Mutations in a nanobody designed against Maf-like protein

The target was Maf-like protein: MKIMILGSMSFSKEMMAAKAELERLGHVVNLPCDIDLHLGDNNLIDDLEKDLEHCKENQILRRCFNLLSESDAVLLLNYPKNRIDGYVGTSSLMELGIAYHLNKKIFIMNQIPDARTHRWAHEINVMEPVIINKNLNLIK

The starting nanobody, numbered sequentially rather than by an antibody scheme, was: QVQLQESGGGLVQAGGSLRLSCVASGRSLSDNIKVWFRQAPGKERKFVAAIVGDTILYAESVKGRFTISRDNAKNTVHLQMNSLKPEDTAVYYCHSYDIEDFKHYWGKGTQVTVSS

Predicted structure:
Amino acid sequence: MKIMILGSMSFSKEMMAAKAELERLGHVVNLPCDIDLHLGDNNLIDDLEKDLEHCKENQILRRCFNLLSESDAVLLLNYPKNRIDGYVGTSSLMELGIAYHLNKKIFIMNQIPDARTHRWAHEINVMEPVIINKNLNLIK
Amino acid sequence: QVQLQESGGGLVQAGGSLRLSCVASGRSLSDNIKVWFRQAPGKERKFVAAIVGDTILYAESVKGRFTISRDNAKNTVHLQMNSLKPEDTAVYYCHSYDIEDFKHYWGKGTQVTVSS
Repeated sequence: MKIMILGSMSFSKEMMAAKAELERLGHVVNLPCDIDLHLGDNNLIDDLEKDLEHCKENQILRRCFNLLSESDAVLLLNYPKNRIDGYVGTSSLMELGIAYHLNKKIFIMNQIPDARTHRWAHEINVMEPVIINKNLNLIK
Repeated sequence: QVQLQESGGGLVQAGGSLRLSCVASGRSLSDNIKVWFRQAPGKERKFVAAIVGDTILYAESVKGRFTISRDNAKNTVHLQMNSLKPEDTAVYYCHSYDIEDFKHYWGKGTQVTVSS
């Protein structure tokens, strides 16, 4: 199956590991287009103006949406971030909405938080994702 | 506890080659993500190459010139550096990251100097 990995670029090393294991299981896996810029200690996420220029000049958003549209499924990596277990950022939420619209299979690595504490989790629940709880063999 | 030790740095003329090695001691790190970073004087530490399983990524500035590889039996990761340029001059650091425990291990670095 062709899988697009989604998530905060804070999880870039985890994305590499997930790709390696999913490919060992026989999948074709795409990472975010600019992941190599986020594997260093110098992270573009911390400089919004520089990140905006980078994303506009290199058409990162369109390239990522094109990869998503070519995929059979998405796997969202929602590790702990900002003191939230199961963290999902705004760009990932936008990508999940597009995946849902295009009828892609939606897999999520970990439990998402209670919607009463994090309203955005309600929107994800509406999309009826499969929570895999770190079991990559559930991705079929 | 795990210790990482880099070797293979030195002085080389532009266009030359070096092969860096990073040996881990303590316990096997074969399932960890192995990363080479470099830091030029007065600059931030930057990503060079990473390997986990059969998955490899390179920084754009080194693609086609550098090759990362590993030898799990010797608990070692290598960086073959070809067609070296003066801008490759830096201290090169070996890094290992355990995604299960979120533990980071760093080597002390090895100096690479490329003269024109």

All structures and effects on binding described here were computed, not measured, and are best read as plausible estimates.

The first variant combined L29I, V52Y and I99L, one mutation in each binding loop, and was predicted to leave binding about unchanged. It exchanged aliphatic isomers in CDR1 and CDR3 and added an aromatic ring in CDR2. Neither it nor the starting nanobody could be placed reliably on the target, and the start remained the parent sequence.

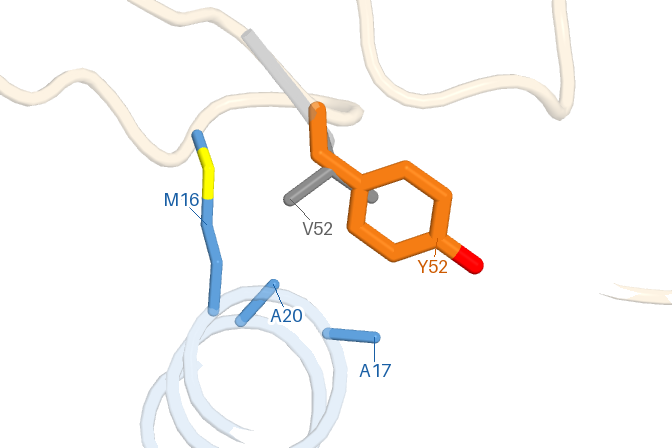
V52Y is shown with target Met16, Ala17 and Ala20, with the old side chain gray, the new one orange and target residues blue. The close-ups each come from a single predicted structure, whose polar contacts are dashed; some don't hold up in repeat predictions, and the text doesn't count them.

I33K with Y97F was predicted to weaken binding. The pair put a charge at a hydrophobic CDR1 position and removed a hydroxyl from CDR3. With the binding mode still uncertain, no contact could explain the loss.

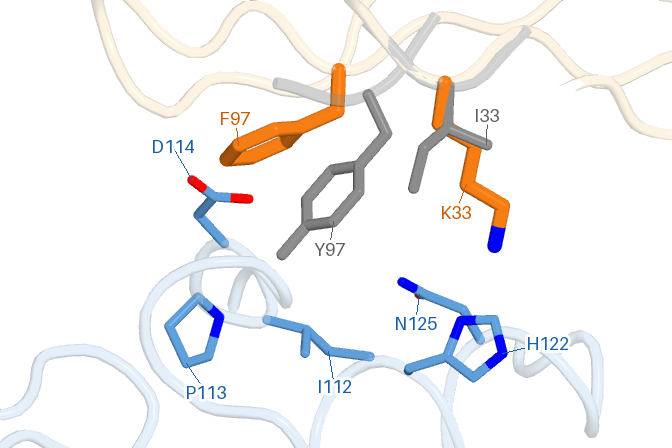
I33K and Y97F are shown near target Asp114, His122 and Asn125, with the parent overlaid on the variant's pose.

I33S and L57V together gave a predicted loss. Both reduced hydrophobic bulk, in CDR1 and CDR2 respectively, which may have left less surface to bury, although the nanobody again had no settled position.

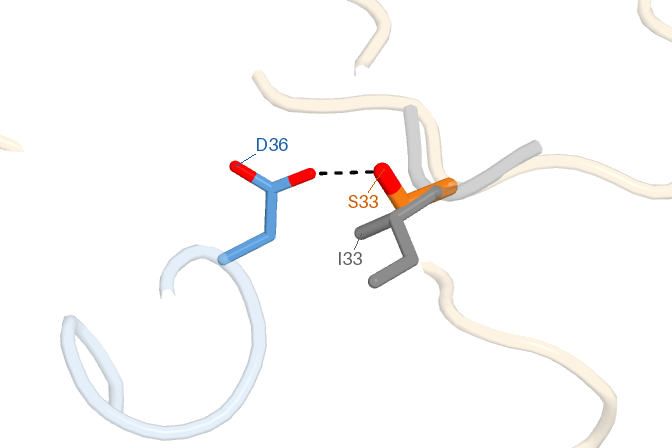
I33S is shown beside target Asp36, with the parent overlaid on the variant's pose.

V35P, L57T and F102Y were expected to reduce affinity. Proline removes a backbone hydrogen-bond donor, and the other two mutations added hydroxyls to nonpolar positions. No dependable complex emerged to show which change mattered.

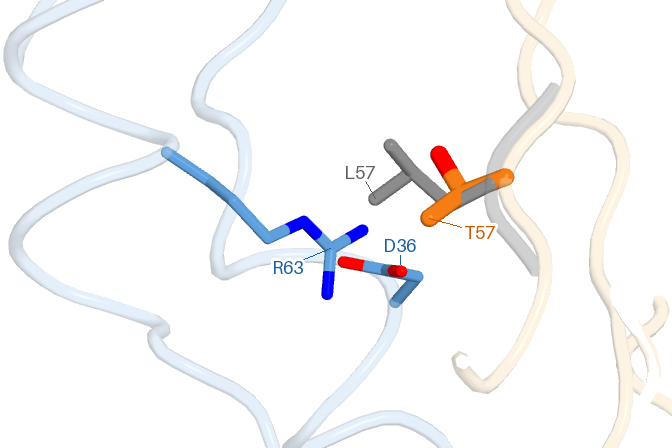
L57T is shown with target Asp36 and Arg63, with the parent overlaid on the variant's pose.

Pairing I33S with L57I was predicted to be damaging. Binder position 57 kept its size and hydrophobicity this time, which cast suspicion on the recurring serine. However, both serine variants also replaced Leu57 with a beta-branched residue, and neither had a well-defined interface.

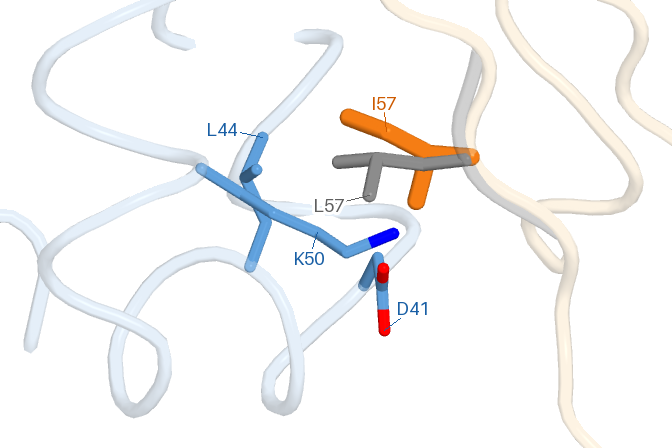
L57I is shown with target Asp41, Leu44 and Lys50, with the parent overlaid on the variant's pose.

V52P and T55K, both in CDR2, were predicted to weaken binding. One constrained the backbone and the other added a long, positively charged side chain. Their contacts could not be established, and the parent sequence was retained.

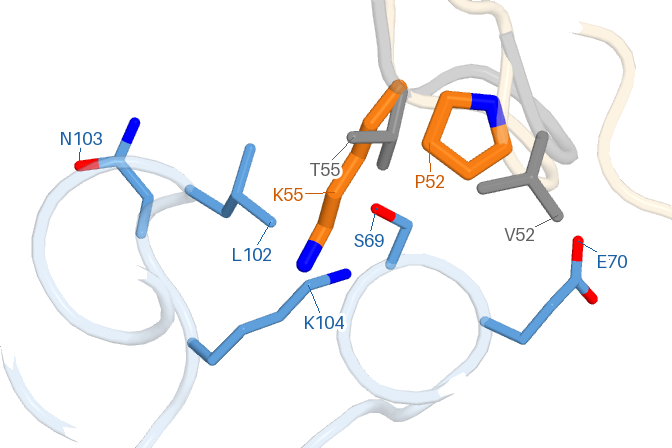
T55K and V52P are shown near target Glu70, Leu102 and Asn103, with the parent overlaid on the variant's pose.

L29S with I33V produced a large predicted gain and became the parent sequence. The nanobody now took up a well-defined position, with its Val33 resting against Lys13 on a target helix. Binder Ser29 made no consistent contact with the target. Valine, one carbon smaller than isoleucine yet still hydrophobic, may have fitted better against the hydrocarbon stem of the lysine. Ser29 could also have helped indirectly through the shape of CDR1, so neither mutation could take sole credit.

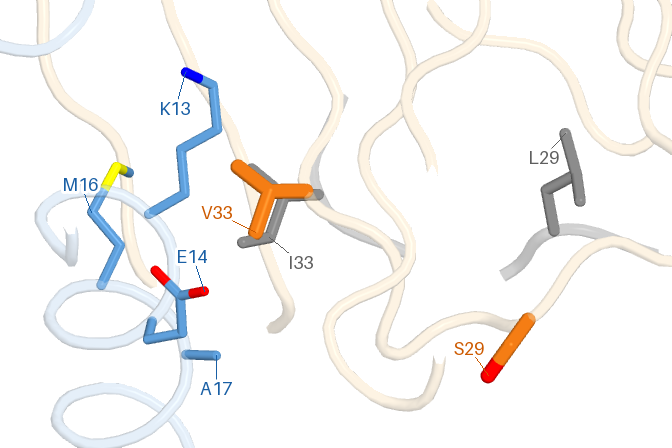
I33V and L29S are shown with target Lys13, Glu14, Met16 and Ala17.

With A50T and I99Y, the modelled interface deteriorated sharply. In the parent sequence, Ala50 lay against target Met16 and Ile99 against target Ala17, whereas the variant could no longer be placed reliably. Both mutations brought extra bulk and a hydroxyl to nonpolar contacts, so crowding was a plausible cause.

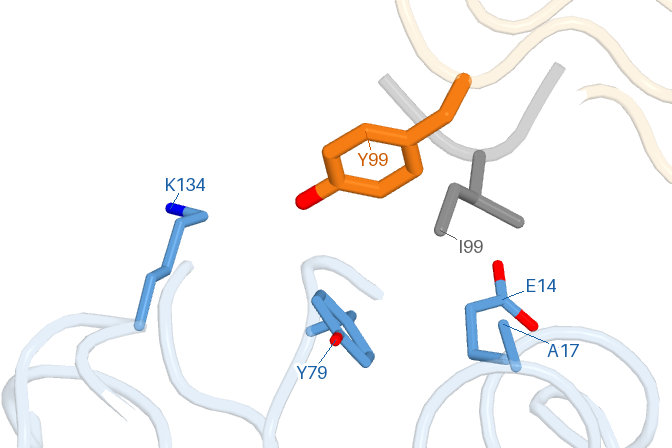
I99Y is shown near target Glu14 and Ala17, with the variant overlaid on the parent's pose.

V35Y, V52L and D54M were expected to reduce affinity greatly. Binder Val52 had covered target Met16 and Ala17, while Val35 only grazed target Lys13 and Asp54 only grazed target Ala20. All three side chains grew, and the defined binding mode disappeared. A light contact, it seemed, did not necessarily signal room for a larger residue.

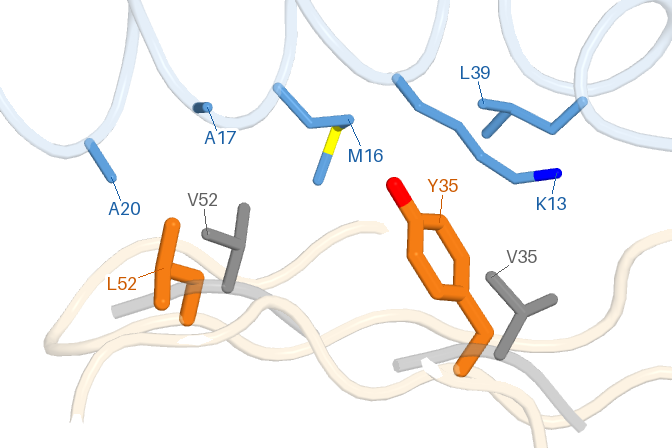
V52L and V35Y are shown with target Lys13, Met16, Ala17, Ala20 and Leu39.

I51V, D54G and H95Y brought a large predicted loss. Binder His95 had sat against target Lys13, while Ile51 and Asp54 made glancing contacts with target Met16 and Ala20. The variant's placement was uncertain, perhaps because the larger ring crowded the lysine or because the smaller residues loosened CDR2.

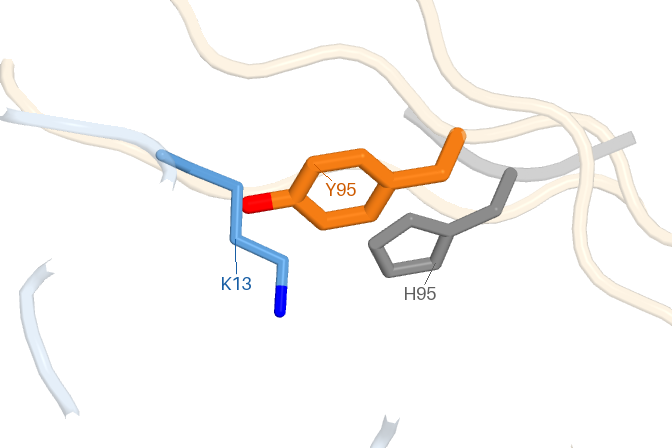
H95Y is shown beside target Lys13.

V52L, T55Q and Y97R were predicted to be severely damaging. Binder Tyr97 had lain along target Lys13 and Glu14, hydrogen bonding to the glutamate. Binder Thr55 had contacted target Met16, Lys19 and Ala20, with a hydrogen bond to the Ala20 backbone. No reliable arrangement replaced these contacts. Arginine may have been repelled by target Lys13, and the longer side chains at binder positions 52 and 55 may have fitted the helix poorly.

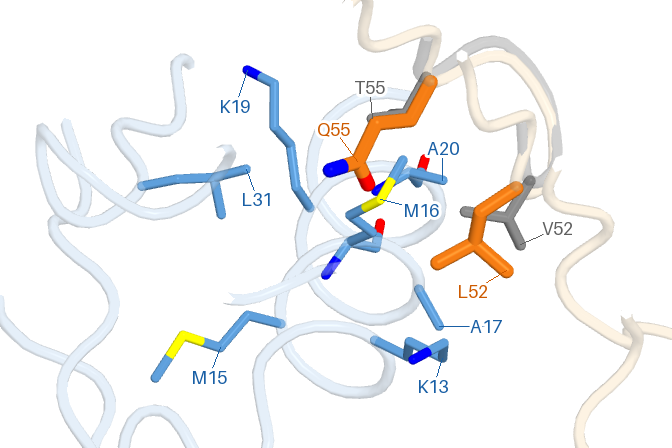
T55Q and V52L are shown near target Met16, Ala17, Lys19 and Ala20, with the variant overlaid on the parent's pose.

With V52Y, T55V and I99L, the modelled interface improved, and all three were carried forward. Binder Tyr52 kept the contacts with target Met16 and Ala17 and extended them to Ala20, plausibly because a flat ring can lie over small alanine side chains. Val55, shaped much like threonine, gave up the hydrogen bond but still met target Met16, Lys19 and Ala20. Leu99 lay against target Glu14 instead of Ala17. Elsewhere, binder Val33 gained contact with target Met16, and binder Leu57 with target Leu31. V52Y and I99L had made no evident difference alongside L29I in the first variant, so any benefit from them probably depended on Val55 or on an established binding mode.

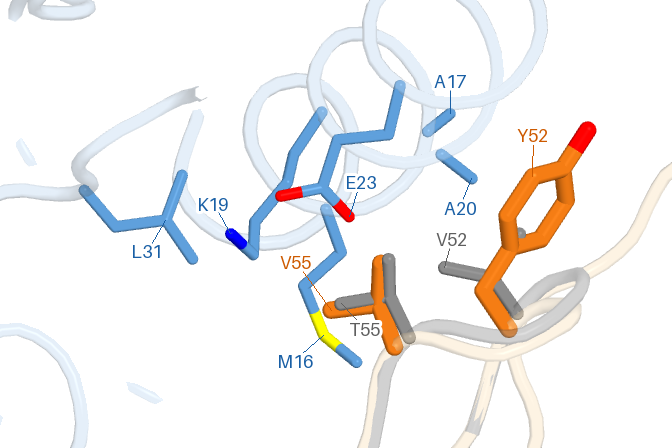
T55V and V52Y are shown with target Met16, Ala17, Lys19, Ala20, Glu23 and Leu31.

G53R, D54T and F102K were predicted to strengthen binding, and this variant became the parent sequence. Where glycine had made no lasting contact, binder Arg53 lay against target Ala20 and formed a salt bridge with Glu21, although it also approached the positive charge of target Arg24. Binder Lys102 turned the phenylalanine's marginal contact with target Glu14 into another salt bridge. Thr54 just brushed target Ala20 and Glu23, and Leu99 gained contact with target Ala17. Adding two positive charges and removing a negative one probably suited the glutamates along this helix, though the contributions were not separated.

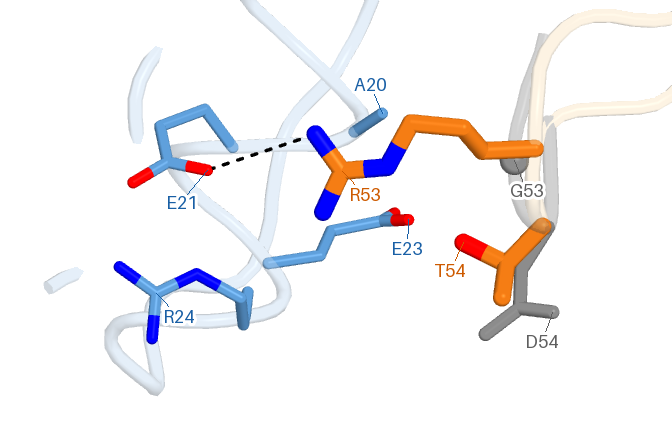
G53R and D54T are shown with target Ala20, Glu21, Glu23 and Arg24.

V33A, V35Q and T54H were expected to reduce affinity. Binder Ala33 lost the valine's contact with target Met16 and scarcely reached Lys13, while Gln35 only skimmed target Lys13 and Gly40. His54 did settle against target Ala20 and hydrogen bond to Glu23, and Leu99 gained target Lys13. The hydrophobic contact lost at position 33 may have outweighed these additions.

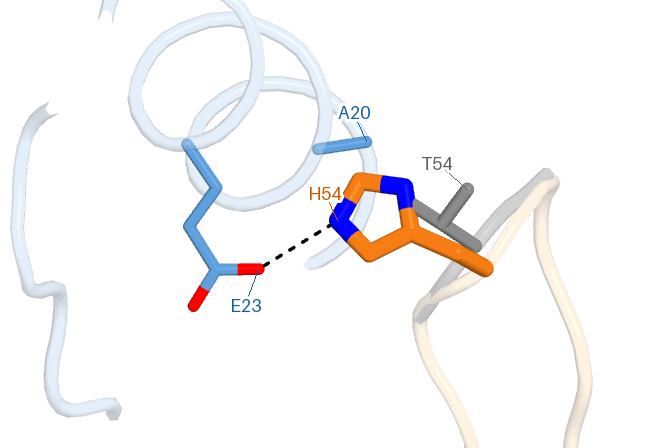
T54H is shown with target Ala20 and Glu23.

V55I, Y97E and L99F led to a large predicted loss. The nanobody no longer had a clear position on the target. Glutamate removed the ring and hydrogen bond of binder Tyr97 and would have faced the like charge of target Glu14. The other mutations enlarged side chains already in contact with the helix and may have crowded it.

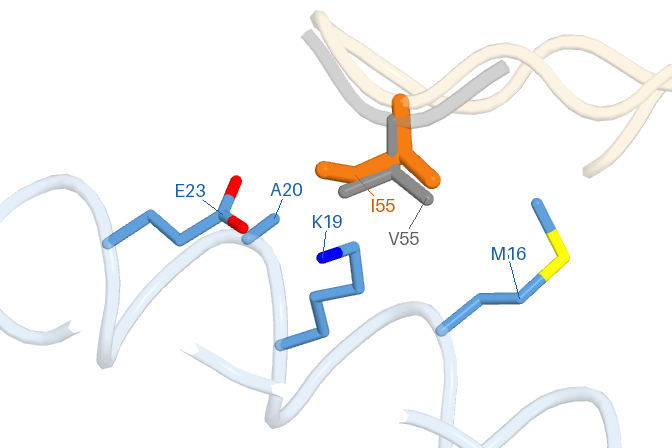
V55I is shown with target Met16, Lys19, Ala20 and Glu23.

I51D with A59S was predicted to weaken binding greatly. Binder Ile51 and Ala59 had only slight contact with target Met16 and Asp36 respectively, so contacts did little to explain why the binding mode was lost. The isoleucine at the base of CDR2 usually points into a nanobody's core, and a charge there may have disturbed the loop's support.

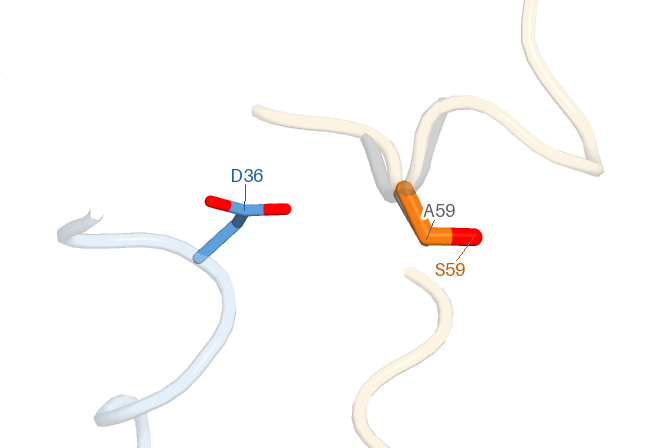
A59S is shown beside target Asp36, with the variant overlaid on the parent's pose.

After V33E, Y52R and V55F, the modelled interface deteriorated severely. All three original binder residues had contacted target Met16, and the variant found no convincing fit. Two charges and a bulky ring were probably ill suited to the close hydrophobic packing around that methionine.

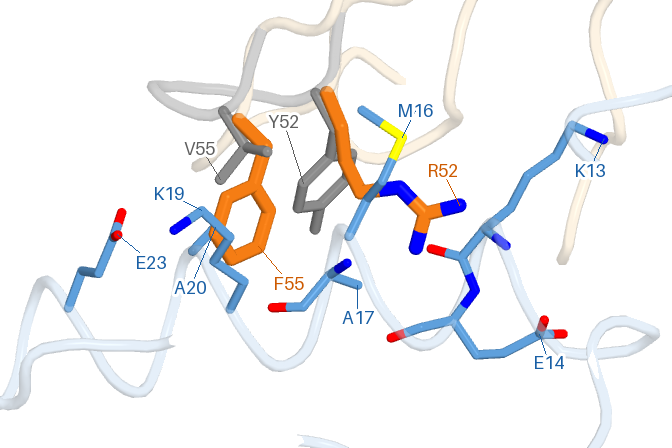
V55F and Y52R are shown near target Met16, Ala17, Lys19 and Ala20, with the variant overlaid on the parent's pose.

R53E, Y97F and L99I were predicted to be damaging. Binder Glu53 lost the salt bridge to target Glu21 and made only faint contact with Ala20 and Arg24, despite the latter's opposite charge. Phe97 stayed against target Lys13 and Glu14 but lacked the hydrogen bond, and Ile99 kept target Ala17 while losing Glu14. The loss probably reflected poorer engagement of the two target glutamates.

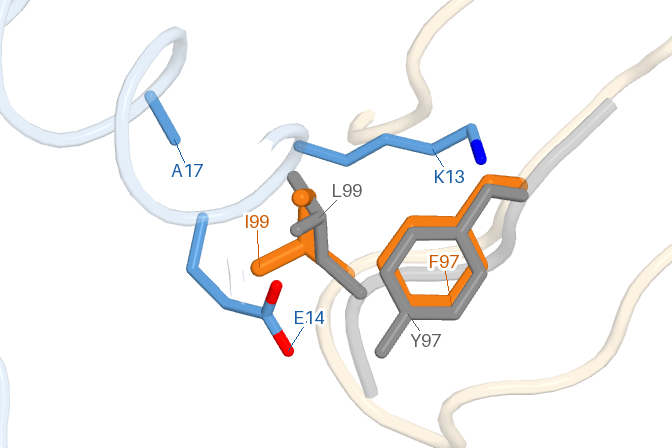
Y97F and L99I are shown with target Lys13, Glu14 and Ala17.

The best design overall carried L29S, I33V, V52Y, G53R, D54T, T55V, I99L and F102K. Its interface was modelled with confidence, and it represented a large predicted gain over the start.

Its sequence was: QVQLQESGGGLVQAGGSLRLSCVASGRSSSDNVKVWFRQAPGKERKFVAAIYRTVILYAESVKGRFTISRDNAKNTVHLQMNSLKPEDTAVYYCHSYDLEDKKHYWGKGTQVTVSS

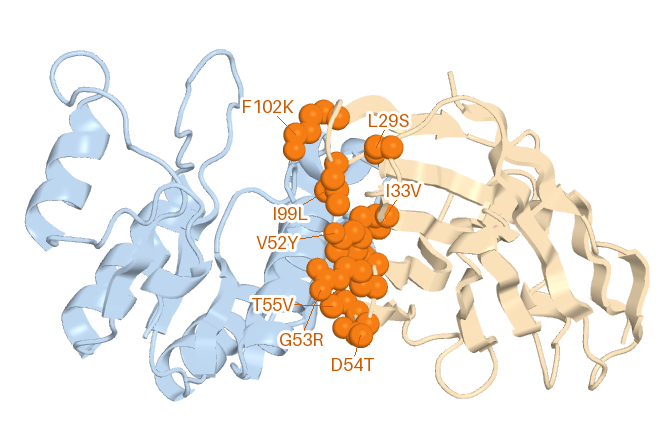
The whole complex is shown with the target pale blue, the binder pale orange and side chains that differ from the start as orange spheres.

The predictions favored a binder that covered the target helix around Met16, Ala17 and Ala20 with closely fitting, largely nonpolar side chains: compact Val33, Ala50 and Val55, and the ring of Tyr52. Binder Leu57 extended this patch from target Met16 to Leu31, Ile35 and Leu39, and framework Phe37 and Phe47 also lay against target Leu39. Around this center, the predictions favored complementary polar groups. Target Glu14 received a hydrogen bond from Tyr97, a salt bridge from Lys102 and packing from Leu99, while binder Arg53 paired with target Glu21 and framework Glu44 with target Lys50.

The predictions disfavored variants with charged or very small residues at binder position 33, side chains larger than valine at 55, aromatic rings at 99, a negative charge at 53, or replacements of Val35, Ile51, Leu57 or Tyr97. Because every mutation was tried in combination with others, these preferences remained inferences about the individual positions.